# An antibody Fv against a DUF2288 protein, mutation by mutation

The surface covered by this antibody Fv spanned helices, strands and loops, with nonpolar side chains lying among charged ones. It belonged to a DUF2288 domain-containing protein from Pseudomonadota. Binding was never measured, and every structure and outcome here is a computed prediction.

Target sequence: MTNNNKLQPREPEDIRSRLLKERGPIDYLEVQKFFAKGVILVVDAQLDLVDVAEKVHADDTACIEEWINDKLVIRAHDEHAKKWLDNNSRFEAVTMMPWVLVQEINQDNDEKTQ

Starting design: VH: QVQLVQSGAEVKKPGASVKVSCKASGYISTYSLIHWVRQAPGQRLEWMGWIDLGSDSTRYSQKFQDRVTITRDTSTTTAYMELSSLRSEDTAVYYCALYYLSPDDDGLVIWGQGTMVTVSS VL: DIVMTQSPDSLAVSLGERATINCKSSQSLEYADLGMQFLAWYQQKPGQPPNLLIYWADERASGVPDRFSGSGSGTDFTLTISSLQAEDVAVYYCHQDVTKPWTFGGGTKVEIK

This is the structural model for those sequences.
């Protein structure tokens, strides 16, 4: 029901395994809400979304800064939001506070078979 | 709606250890971190480390890493901070704090009520 | 470690007057060149935990009266209480979360003149 799960007792797992389980599609309305908060990071398709989230979790700001300089990780802005509407974009996301990391799902890829 | 309830005040002798508990209740994101922060009387707040409640990953301040252990109970929403080899300068109020993100909530941090630890001979 | 320096150490202000608190950091608090300033302001009263007022330099936390406002970027930040109320008597701390360890300012005690 909510996008956040209630905290529950469970067996410990490494951060990567947890992130892989929690990665999933994000509702377009939630993308708009998080965009309004300024916390969306757009991750280029050549990067693994979970790899980026791991670096955020590890506080590896040097690595993050390198990706930002290379335009592989970008803080979302108004032109992104326009493009998303125009293209009817779809996303997978993972949360690593305070950031919501998103990666656009290519609609052409969804239509391609084998 | 989330509350953090900490264990009660403690009086310890130098060289002993103390273990402070922090129980979370209510709705919490699975991506939440529990931070531990202390404050000596009249002094500024000092960060000690955090634990990720989902993974048991921890990170410690370099100042405390040799003496602090942060754990959690896998069967409850309780985190623990244990500080060993206590000295008089470890006399402080110890806080746990929860950081989370919600689309509907502009407040991002919830603090426990604090646990006074007094180290005296 | 990022050193946080607050000024003044104490401040006495008449009811209804403006209080201004400054915080300087030894390094930029901008996260990874993304434009977001990881600077927060806390209010703390005796025997109580800190209470979040402002995050990301200028965003008011939920339930915080709009007489509290934050401004600044980079290394220089300001908390303003536009019209001091009796319940605003407290110690105020700035806090950075751009790198670990978290570091806090030394505090500014605000009193009624």
């Amino acid at each position: 029901m909510t996008n956040n799960n209630k905290l529950q007792p469970r067996e410990p797992e490494d951060i990567r395994s947890r992130l892989l389980k929690e990665r999933g599609p994000i509702d377009y309305l939630e993308v708009q809400k998080f965009f309004a908060k300024g916390v969306i990071l757009v991750v280029d398709a050549q990067l693994d979304l979970v790899d980026v989230a791991e670096k955020v979790h590890a506080d590896d700001t040097a690595c993050i800064e390198e990706w930002i300089n290379d335009k592989l990780v970008i803080r979302a802005h108004d032109e992104h939001a326009k493009k998303w509407l125009d293209n009817n974009s779809r996303f997978e996301a993972v949360t690593m506070m305070p950031w919501v990391l998103v990666q656009e799902i290519n609609q052409d890829n969804d239509e391609k078979t084998q | 709606q989330v509350q953090l309830v900490q264990s009660g005040a403690e009086v310890k002798k130098p060289g002993a250890s103390v273990k402070v508990s922090c129980k979370a209740s209510g709705y919490i994101s699975t991506y939440s971190l529990i931070h531990w922060v202390r404050q000596a009387p009249g002094q500024r707040l000092e960060w000690m480390g955090w634990i990720d409640l989902g993974s048991d990953s921890t990170r410690y301040s370099q100042k405390f890493q040799d003496r602090v252990t942060i754990t959690r109970d896998t069967s409850t929403t309780t985190a623990y901070m244990e500080l060993s080899s206590l000295r008089s300068e470890d006399t402080a109020v110890y806080y746990c704090a929860l950081y989370y993100l919600s689309p509907d909530d502009d407040g991002l941090v919830i603090w426990g009520q604090g646990t006074m630890v007094t180290v005296s001979s | 470690d990022i050193v946080m320096t607050q000024s003044p150490d104490s401040l006495a202000v008449s009811l209804g007057e403006r209080a201004t608190i400054n915080c300087k950091s030894s390094q930029s608090l901008e996260y990874a060149d993304l434009g977001m300033q990881f600077l927060a302001w806390y209010q703390q009263k005796p025997g109580q935990p800190p209470n979040l007022l402002i995050y990301w330099a200028d965003e008011r936390a939920s339930g915080v009266p709009d007489r509290f406002s934050g401004s600044g970027s980079g290394t220089d930040f300001t908390l303003t209480i536009s019209s001091l109320q009796a319940e605003d008597v407290a110690v105020y701390y700035c806090h950075q979360d751009v790198t670990k360890p978290w570091t806090f300012g030394g505090g500014t005690k605000v009193e009624i003149k």

Numbering runs sequentially along each chain rather than following an antibody scheme. Binder residues are marked heavy or light, and all others belong to the target.

At the start, heavy Tyr99, Tyr100 and Leu101 gathered around target Met97, while light Tyr31, Leu34, Met36 and Phe38 surrounded target Trp99. Heavy Asp52 formed a salt bridge with target Arg18.

## 1. Light Y31I

Light Y31I, in CDR-L1, was worth a look because it was predicted to impair binding. The tyrosine had rested against target Trp99, whereas the mutant could not be placed reliably on the target. Lost aromatic packing is a plausible cause. The starting design stayed.

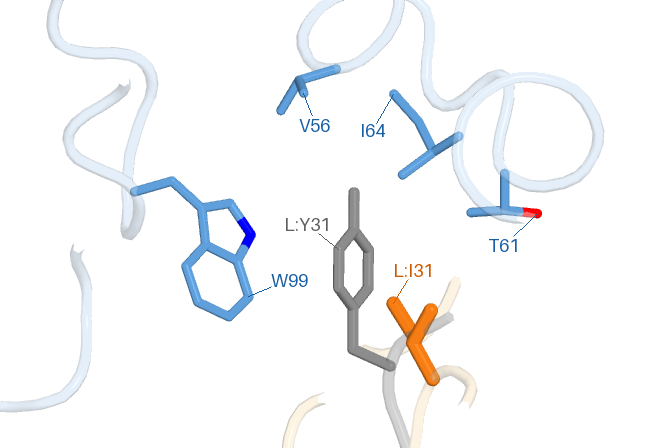
Light Y31I is laid onto the earlier pose, with the old side chain gray, the new one orange, and target Val56, Thr61, Ile64 and Trp99 blue. These views use one predicted model apiece and draw its polar contacts as dashes; a bond that most other predictions lack is treated as absent in the text.

## 2. Light P101R

Light P101R, in CDR-L3, amounted to a predicted improvement. Neither residue kept a steady contact with the target, although light Tyr31 gained packing against target Ile64. Replacing proline may have let the loop settle differently, but the contacts offered no direct explanation. The mutation was carried forward.

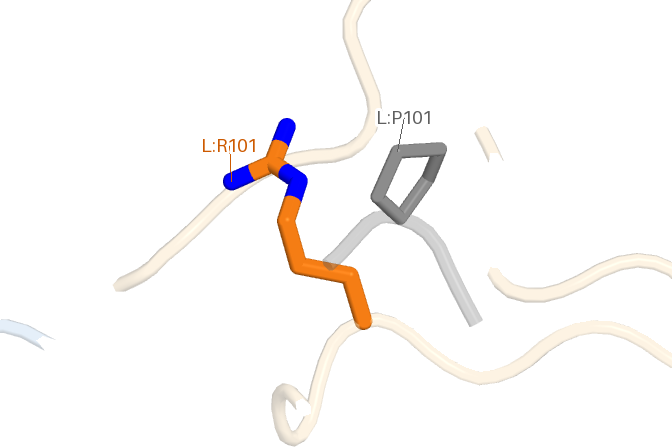
Light P101R is shown, with no target residue near enough to draw.

## 3. Heavy S57D

With heavy S57D, in CDR-H2, the modelled interface was likely on a par with that of the best design so far. Serine had only grazed target His57, whereas aspartate hydrogen-bonded to it, and heavy Gly54 gained a backbone hydrogen bond with target Glu13. New polar bonds may merely repay the cost of displacing water. The candidate was set aside.

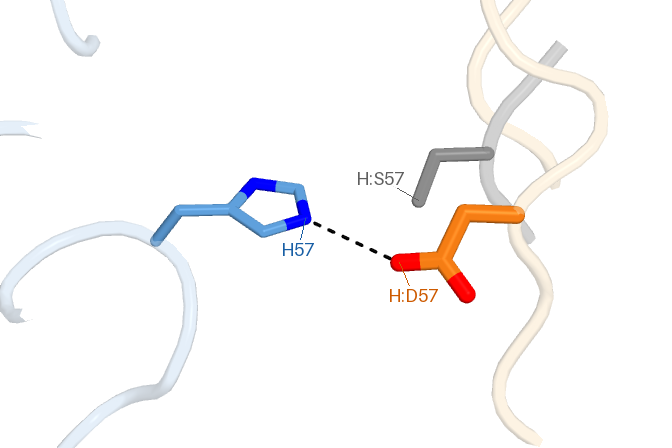
Heavy S57D is shown beside target His57.

## 4. Heavy D52I, heavy L101V and light A32S

Heavy D52I, heavy L101V and light A32S merited attention because together they weakened predicted binding. In CDR-H2, isoleucine gave up the salt bridge to target Arg18. In CDR-H3, the shorter valine kept target Met97 but traded Phe34 for Pro98. In CDR-L1, serine only brushed target Ile64, where alanine had packed. The pose also shifted, so no single mutation could be blamed, and none was kept.

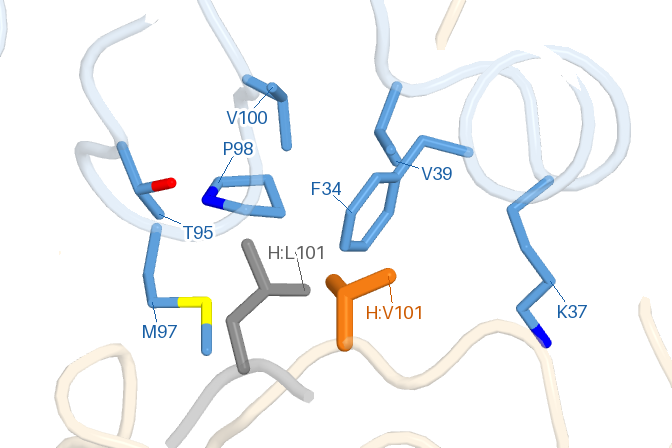
Heavy L101V is shown with target residues including Phe34, Met97 and Pro98.

## 5. Heavy Y27I, G54F and Y99F

Heavy Y27I, G54F and Y99F, one in each heavy CDR, added up to a predicted setback. Heavy Gly54 had lain near target Glu13 and Arg18, but in a shifted pose its replacement met a different patch, including Leu41, Ile68 and Trp99. Heavy residue 99 left target Met97 for Lys37 and Val39, while heavy residue 27 made only glancing contacts before and after. The new packing apparently did not make up for the old arrangement, and the candidate was dropped.

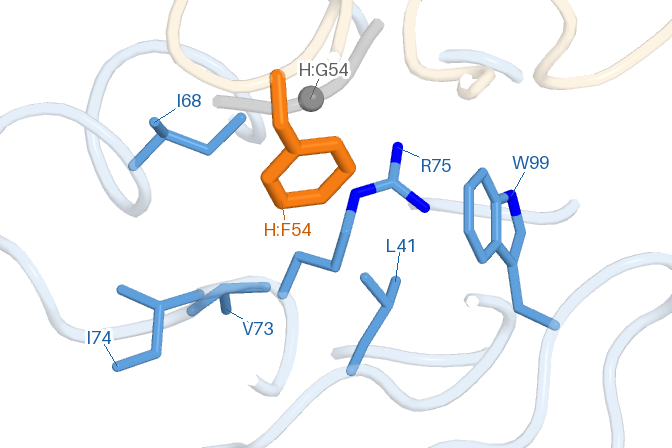
Heavy G54F is shown with the old binder laid onto the new pose, near target Leu41, Ile68, Arg75 and Trp99.

## 6. Heavy G54Y

The computed interface for heavy G54Y probably matched that of the best design so far. Tyrosine lay against target Arg18, which glycine had scarcely reached, but light Tyr31 lost its packing with target Ile64. Gain and loss may have cancelled, and glycine stayed.

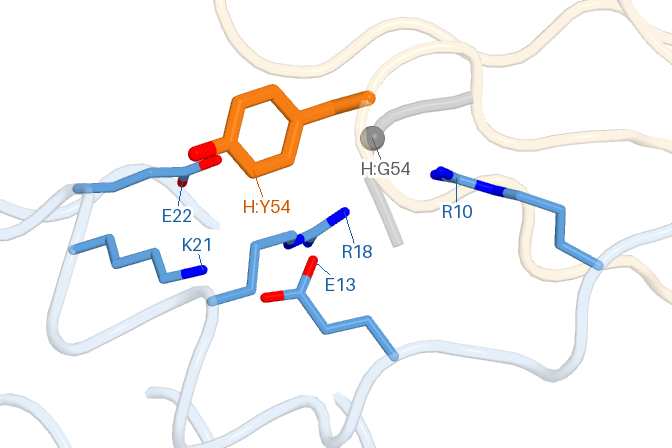
Heavy G54Y is shown near target Glu13, Arg18 and Glu22.

## 7. Heavy S55N

Heavy S55N, in CDR-H2, was of interest because it left predicted binding about the same. Serine had packed against target Arg18, while asparagine only skimmed Arg18 and Ile15. Light Ala32 gained contact with target Thr61, perhaps compensating. The candidate was not adopted.

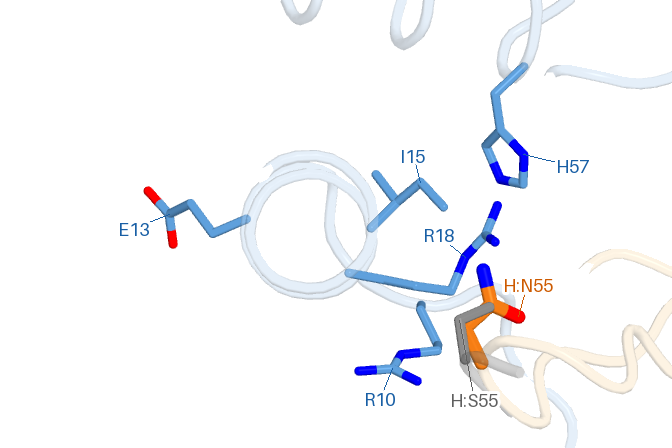
Heavy S55N is shown near target Glu13, Ile15 and Arg18.

## 8. Heavy L33Y, S55N and S57D

The verdict on heavy L33Y, S55N and S57D was a predicted improvement. In CDR-H1, heavy Tyr33 packed against target Met97, as leucine had. Heavy Asn55 now hydrogen-bonded to the backbone of target Glu13 and lay against Glu13 and Arg18, while heavy Asp57 hardly reached target Pro12. Light Ala32 and Trp56 gained packing with target Thr61 and Lys37, respectively.

Both serine mutations had been neutral alone, which suggested a role for the tyrosine or for the combination. All three were carried forward.

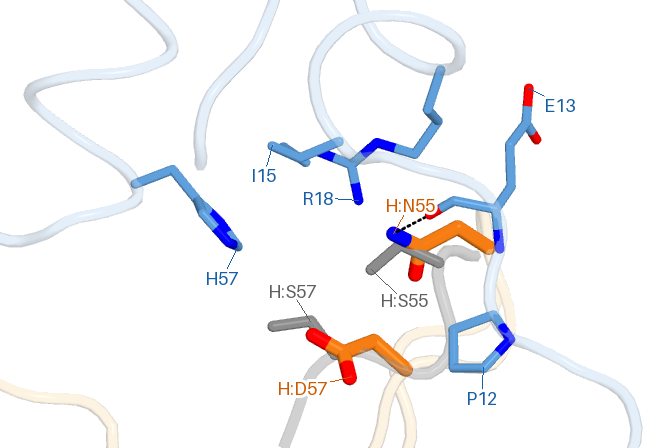
Heavy S55N and S57D are shown with target Pro12, Glu13, Ile15, Arg18 and His57.

## 9. Heavy N55R, heavy P103G and light K100T

With heavy N55R, heavy P103G and light K100T, the modelled interface was likely far worse than that of the best design so far. Heavy Arg55 left target Glu13 for a salt bridge with Glu22. In CDR-H3, glycine lost proline's packing against target Glu30, Lys33 and Phe34. In CDR-L3, threonine bonded to target Asp59, whereas lysine had bonded to the Met97 backbone.

The pose shifted, and heavy Asp57 replaced heavy Asp52 as the salt-bridge partner of target Arg18. A looser CDR-H3 may have contributed, but the effects could not be separated. The candidate was discarded.

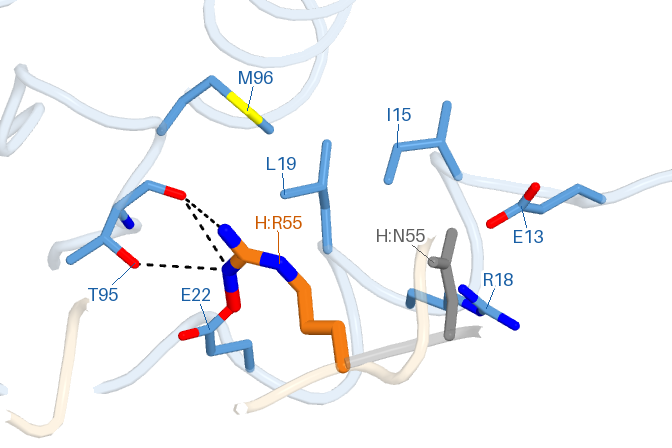
Heavy N55R is shown near target Glu13, Arg18, Glu22 and Thr95.

## 10. Heavy D105N

Heavy D105N, in CDR-H3, deserved a look because it was expected to weaken binding. Its backbone hydrogen bond to target Lys37 survived, but heavy Asp106 lost its salt bridge to that lysine, and light Tyr31 lost a bond to the backbone of target Val56. The loop's negative charge probably helped it sit beside Lys37. Aspartate was retained.

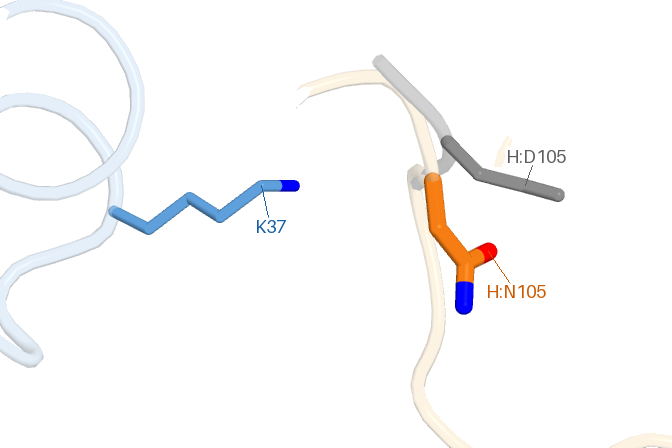
Heavy D105N is shown beside target Lys37.

## 11. Heavy Y31K

Heavy Y31K, in CDR-H1, came out as a predicted improvement. Lysine preserved tyrosine's packing against target Thr95 and also reached Glu22. A flexible, positive side chain plausibly suited that acidic neighbour, although no salt bridge appeared. This became the best design so far.

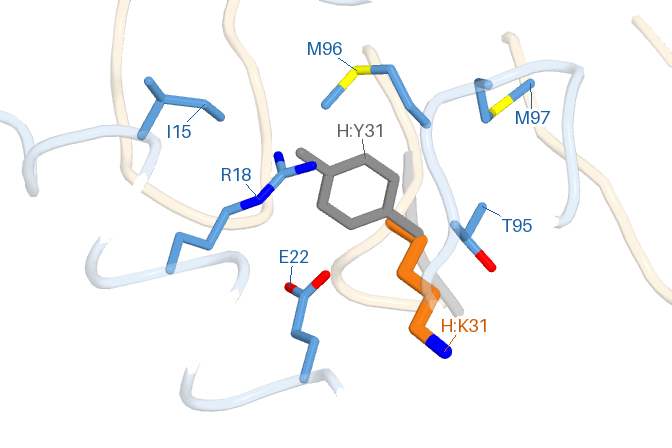
Heavy Y31K is shown with target residues including Glu22 and Thr95.

## 12. Heavy N55D

The predicted interface for heavy N55D was likely equal to that of the best design so far. Aspartate added a salt bridge with target Arg18 but lost the side-chain hydrogen bond to the Glu13 backbone, which asparagine's amide could donate. The trade appeared even, and asparagine stayed.

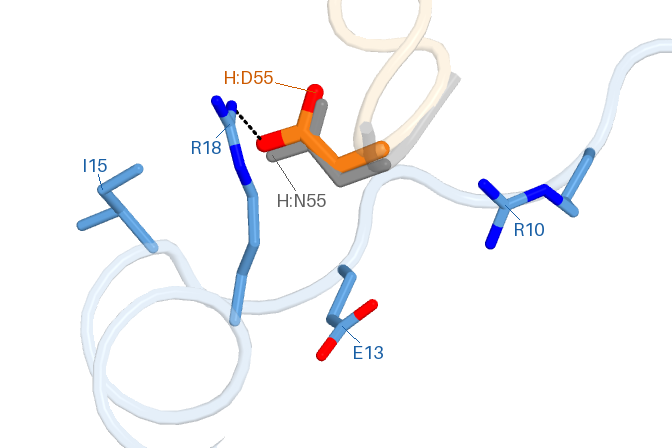
Heavy N55D is shown with target Arg10, Glu13, Ile15 and Arg18.

## 13. Heavy P103D

Heavy P103D was worth noting because it impaired modelled binding. Aspartate still packed against target Lys33 and Phe34, but brought a negative charge close to Glu30. Repulsion, the loss of proline's rigidity, or both could explain the result. Proline was kept.

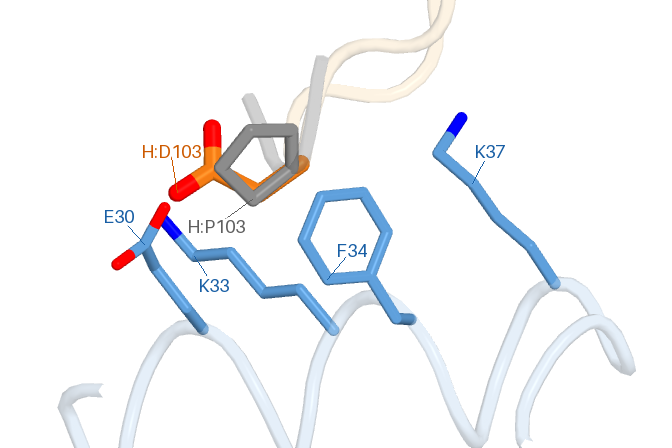
Heavy P103D is shown with target Glu30, Lys33, Phe34 and Lys37.

## 14. Heavy D52Y

In sum, heavy D52Y was a predicted improvement. It exchanged the salt bridge with target Arg18 for packing against Ile15, His57 and Met96. Heavy Thr30 picked up a hydrogen bond to target Arg18, and heavy Tyr33 gained packing and a hydrogen bond with target His57.

Heavy Asn55 lost its backbone-to-backbone bond with target Glu13, and target Arg10 lost both a salt bridge and a like-charge neighbour on the heavy chain. Filling a partly nonpolar site with a ring seemingly outweighed the lost bonds. The mutation was carried forward.

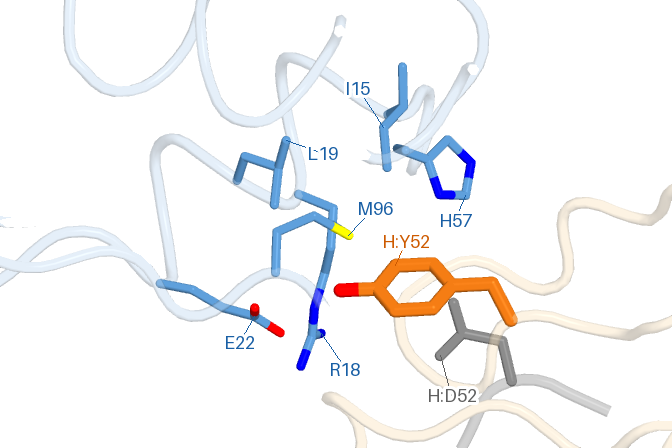
Heavy D52Y is shown near target Ile15, Arg18, His57 and Met96.

## 15. Heavy Y33L

With heavy Y33L, a return to the starting residue, the computed interface was likely far worse than that of the best design so far. Tyrosine had hydrogen-bonded to target His57 and packed against His57, Met96 and Met97, while leucine held no stable contact. Light Lys100 also lost its hold on target Val56 and His57. This reversal isolated the tyrosine's value in this background, probably a matter of both ring and hydroxyl. Tyrosine stayed.

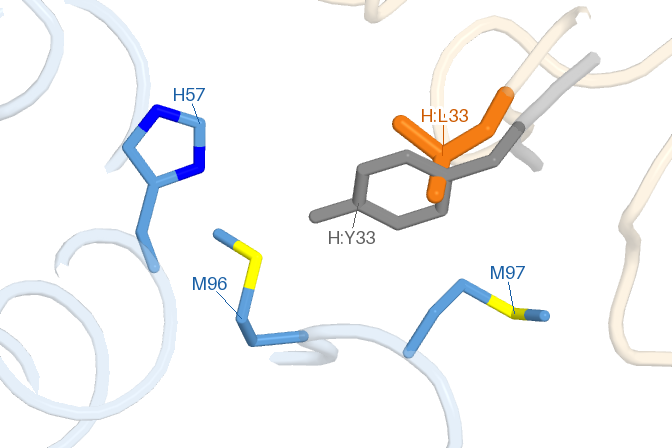
Heavy Y33L is shown with target His57, Met96 and Met97.

## 16. Heavy W50D

Heavy W50D, in CDR-H2, was instructive because it hardly moved predicted binding. Tryptophan's packing against target His57 vanished, as did the contacts of light Lys100 with that residue. In possible compensation, heavy Arg59 bonded to target Asp59 and the His57 backbone, and heavy Tyr52 to target Glu22. The mutation was not kept.

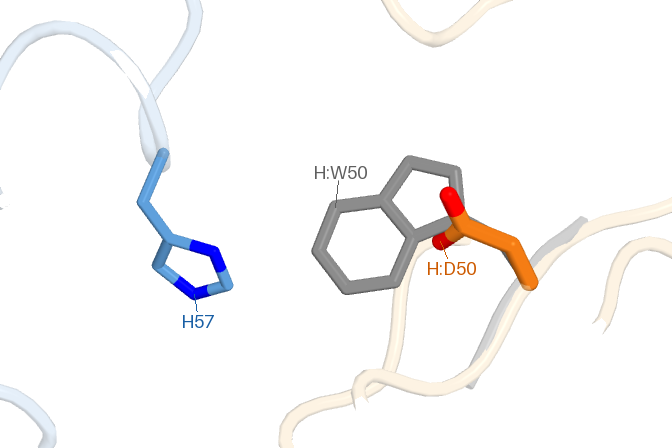
Heavy W50D is shown beside target His57.

## What this target wants from a binder

Candidate 14 was the best overall, with a confidently modelled interface and a far better predicted outcome than the start. It carried heavy Y31K, L33Y, D52Y, S55N and S57D, plus light P101R.

Final design: VH: QVQLVQSGAEVKKPGASVKVSCKASGYISTKSYIHWVRQAPGQRLEWMGWIYLGNDDTRYSQKFQDRVTITRDTSTTTAYMELSSLRSEDTAVYYCALYYLSPDDDGLVIWGQGTMVTVSS VL: DIVMTQSPDSLAVSLGERATINCKSSQSLEYADLGMQFLAWYQQKPGQPPNLLIYWADERASGVPDRFSGSGSGTDFTLTISSLQAEDVAVYYCHQDVTKRWTFGGGTKVEIK

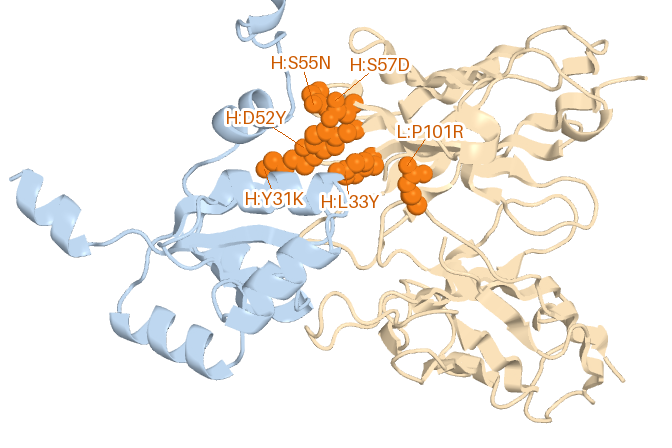
The final complex is shown with the target pale blue, the binder pale orange, and side chains that differ from the start as orange spheres.

The predictions favored tyrosines at heavy 33 and 52, together covering target Ile15, His57, Met96 and Met97. They also favored lysine at heavy 31, near target Glu22 and Thr95, and arginine at light 101, for unclear reasons.

In CDR-H3, they preferred proline at heavy 103 against target Lys33 and Phe34, and aspartate at heavy 105 within an acidic stretch facing target Lys33 and Lys37. Heavy Tyr99 and Leu101 supplied packing around target Met97. Target Trp99 was covered by light Tyr31, Leu34, Met36 and Phe38, of which only the tyrosine was tested.

The predictions argued against replacing tyrosine with a smaller aliphatic residue at heavy 33 or light 31, placing an acid beside target Glu30, or neutralizing heavy Asp105. Every combination that shifted the pose fared worse, and an extra polar bond from heavy 55 or 57 was not enough by itself to improve predicted binding.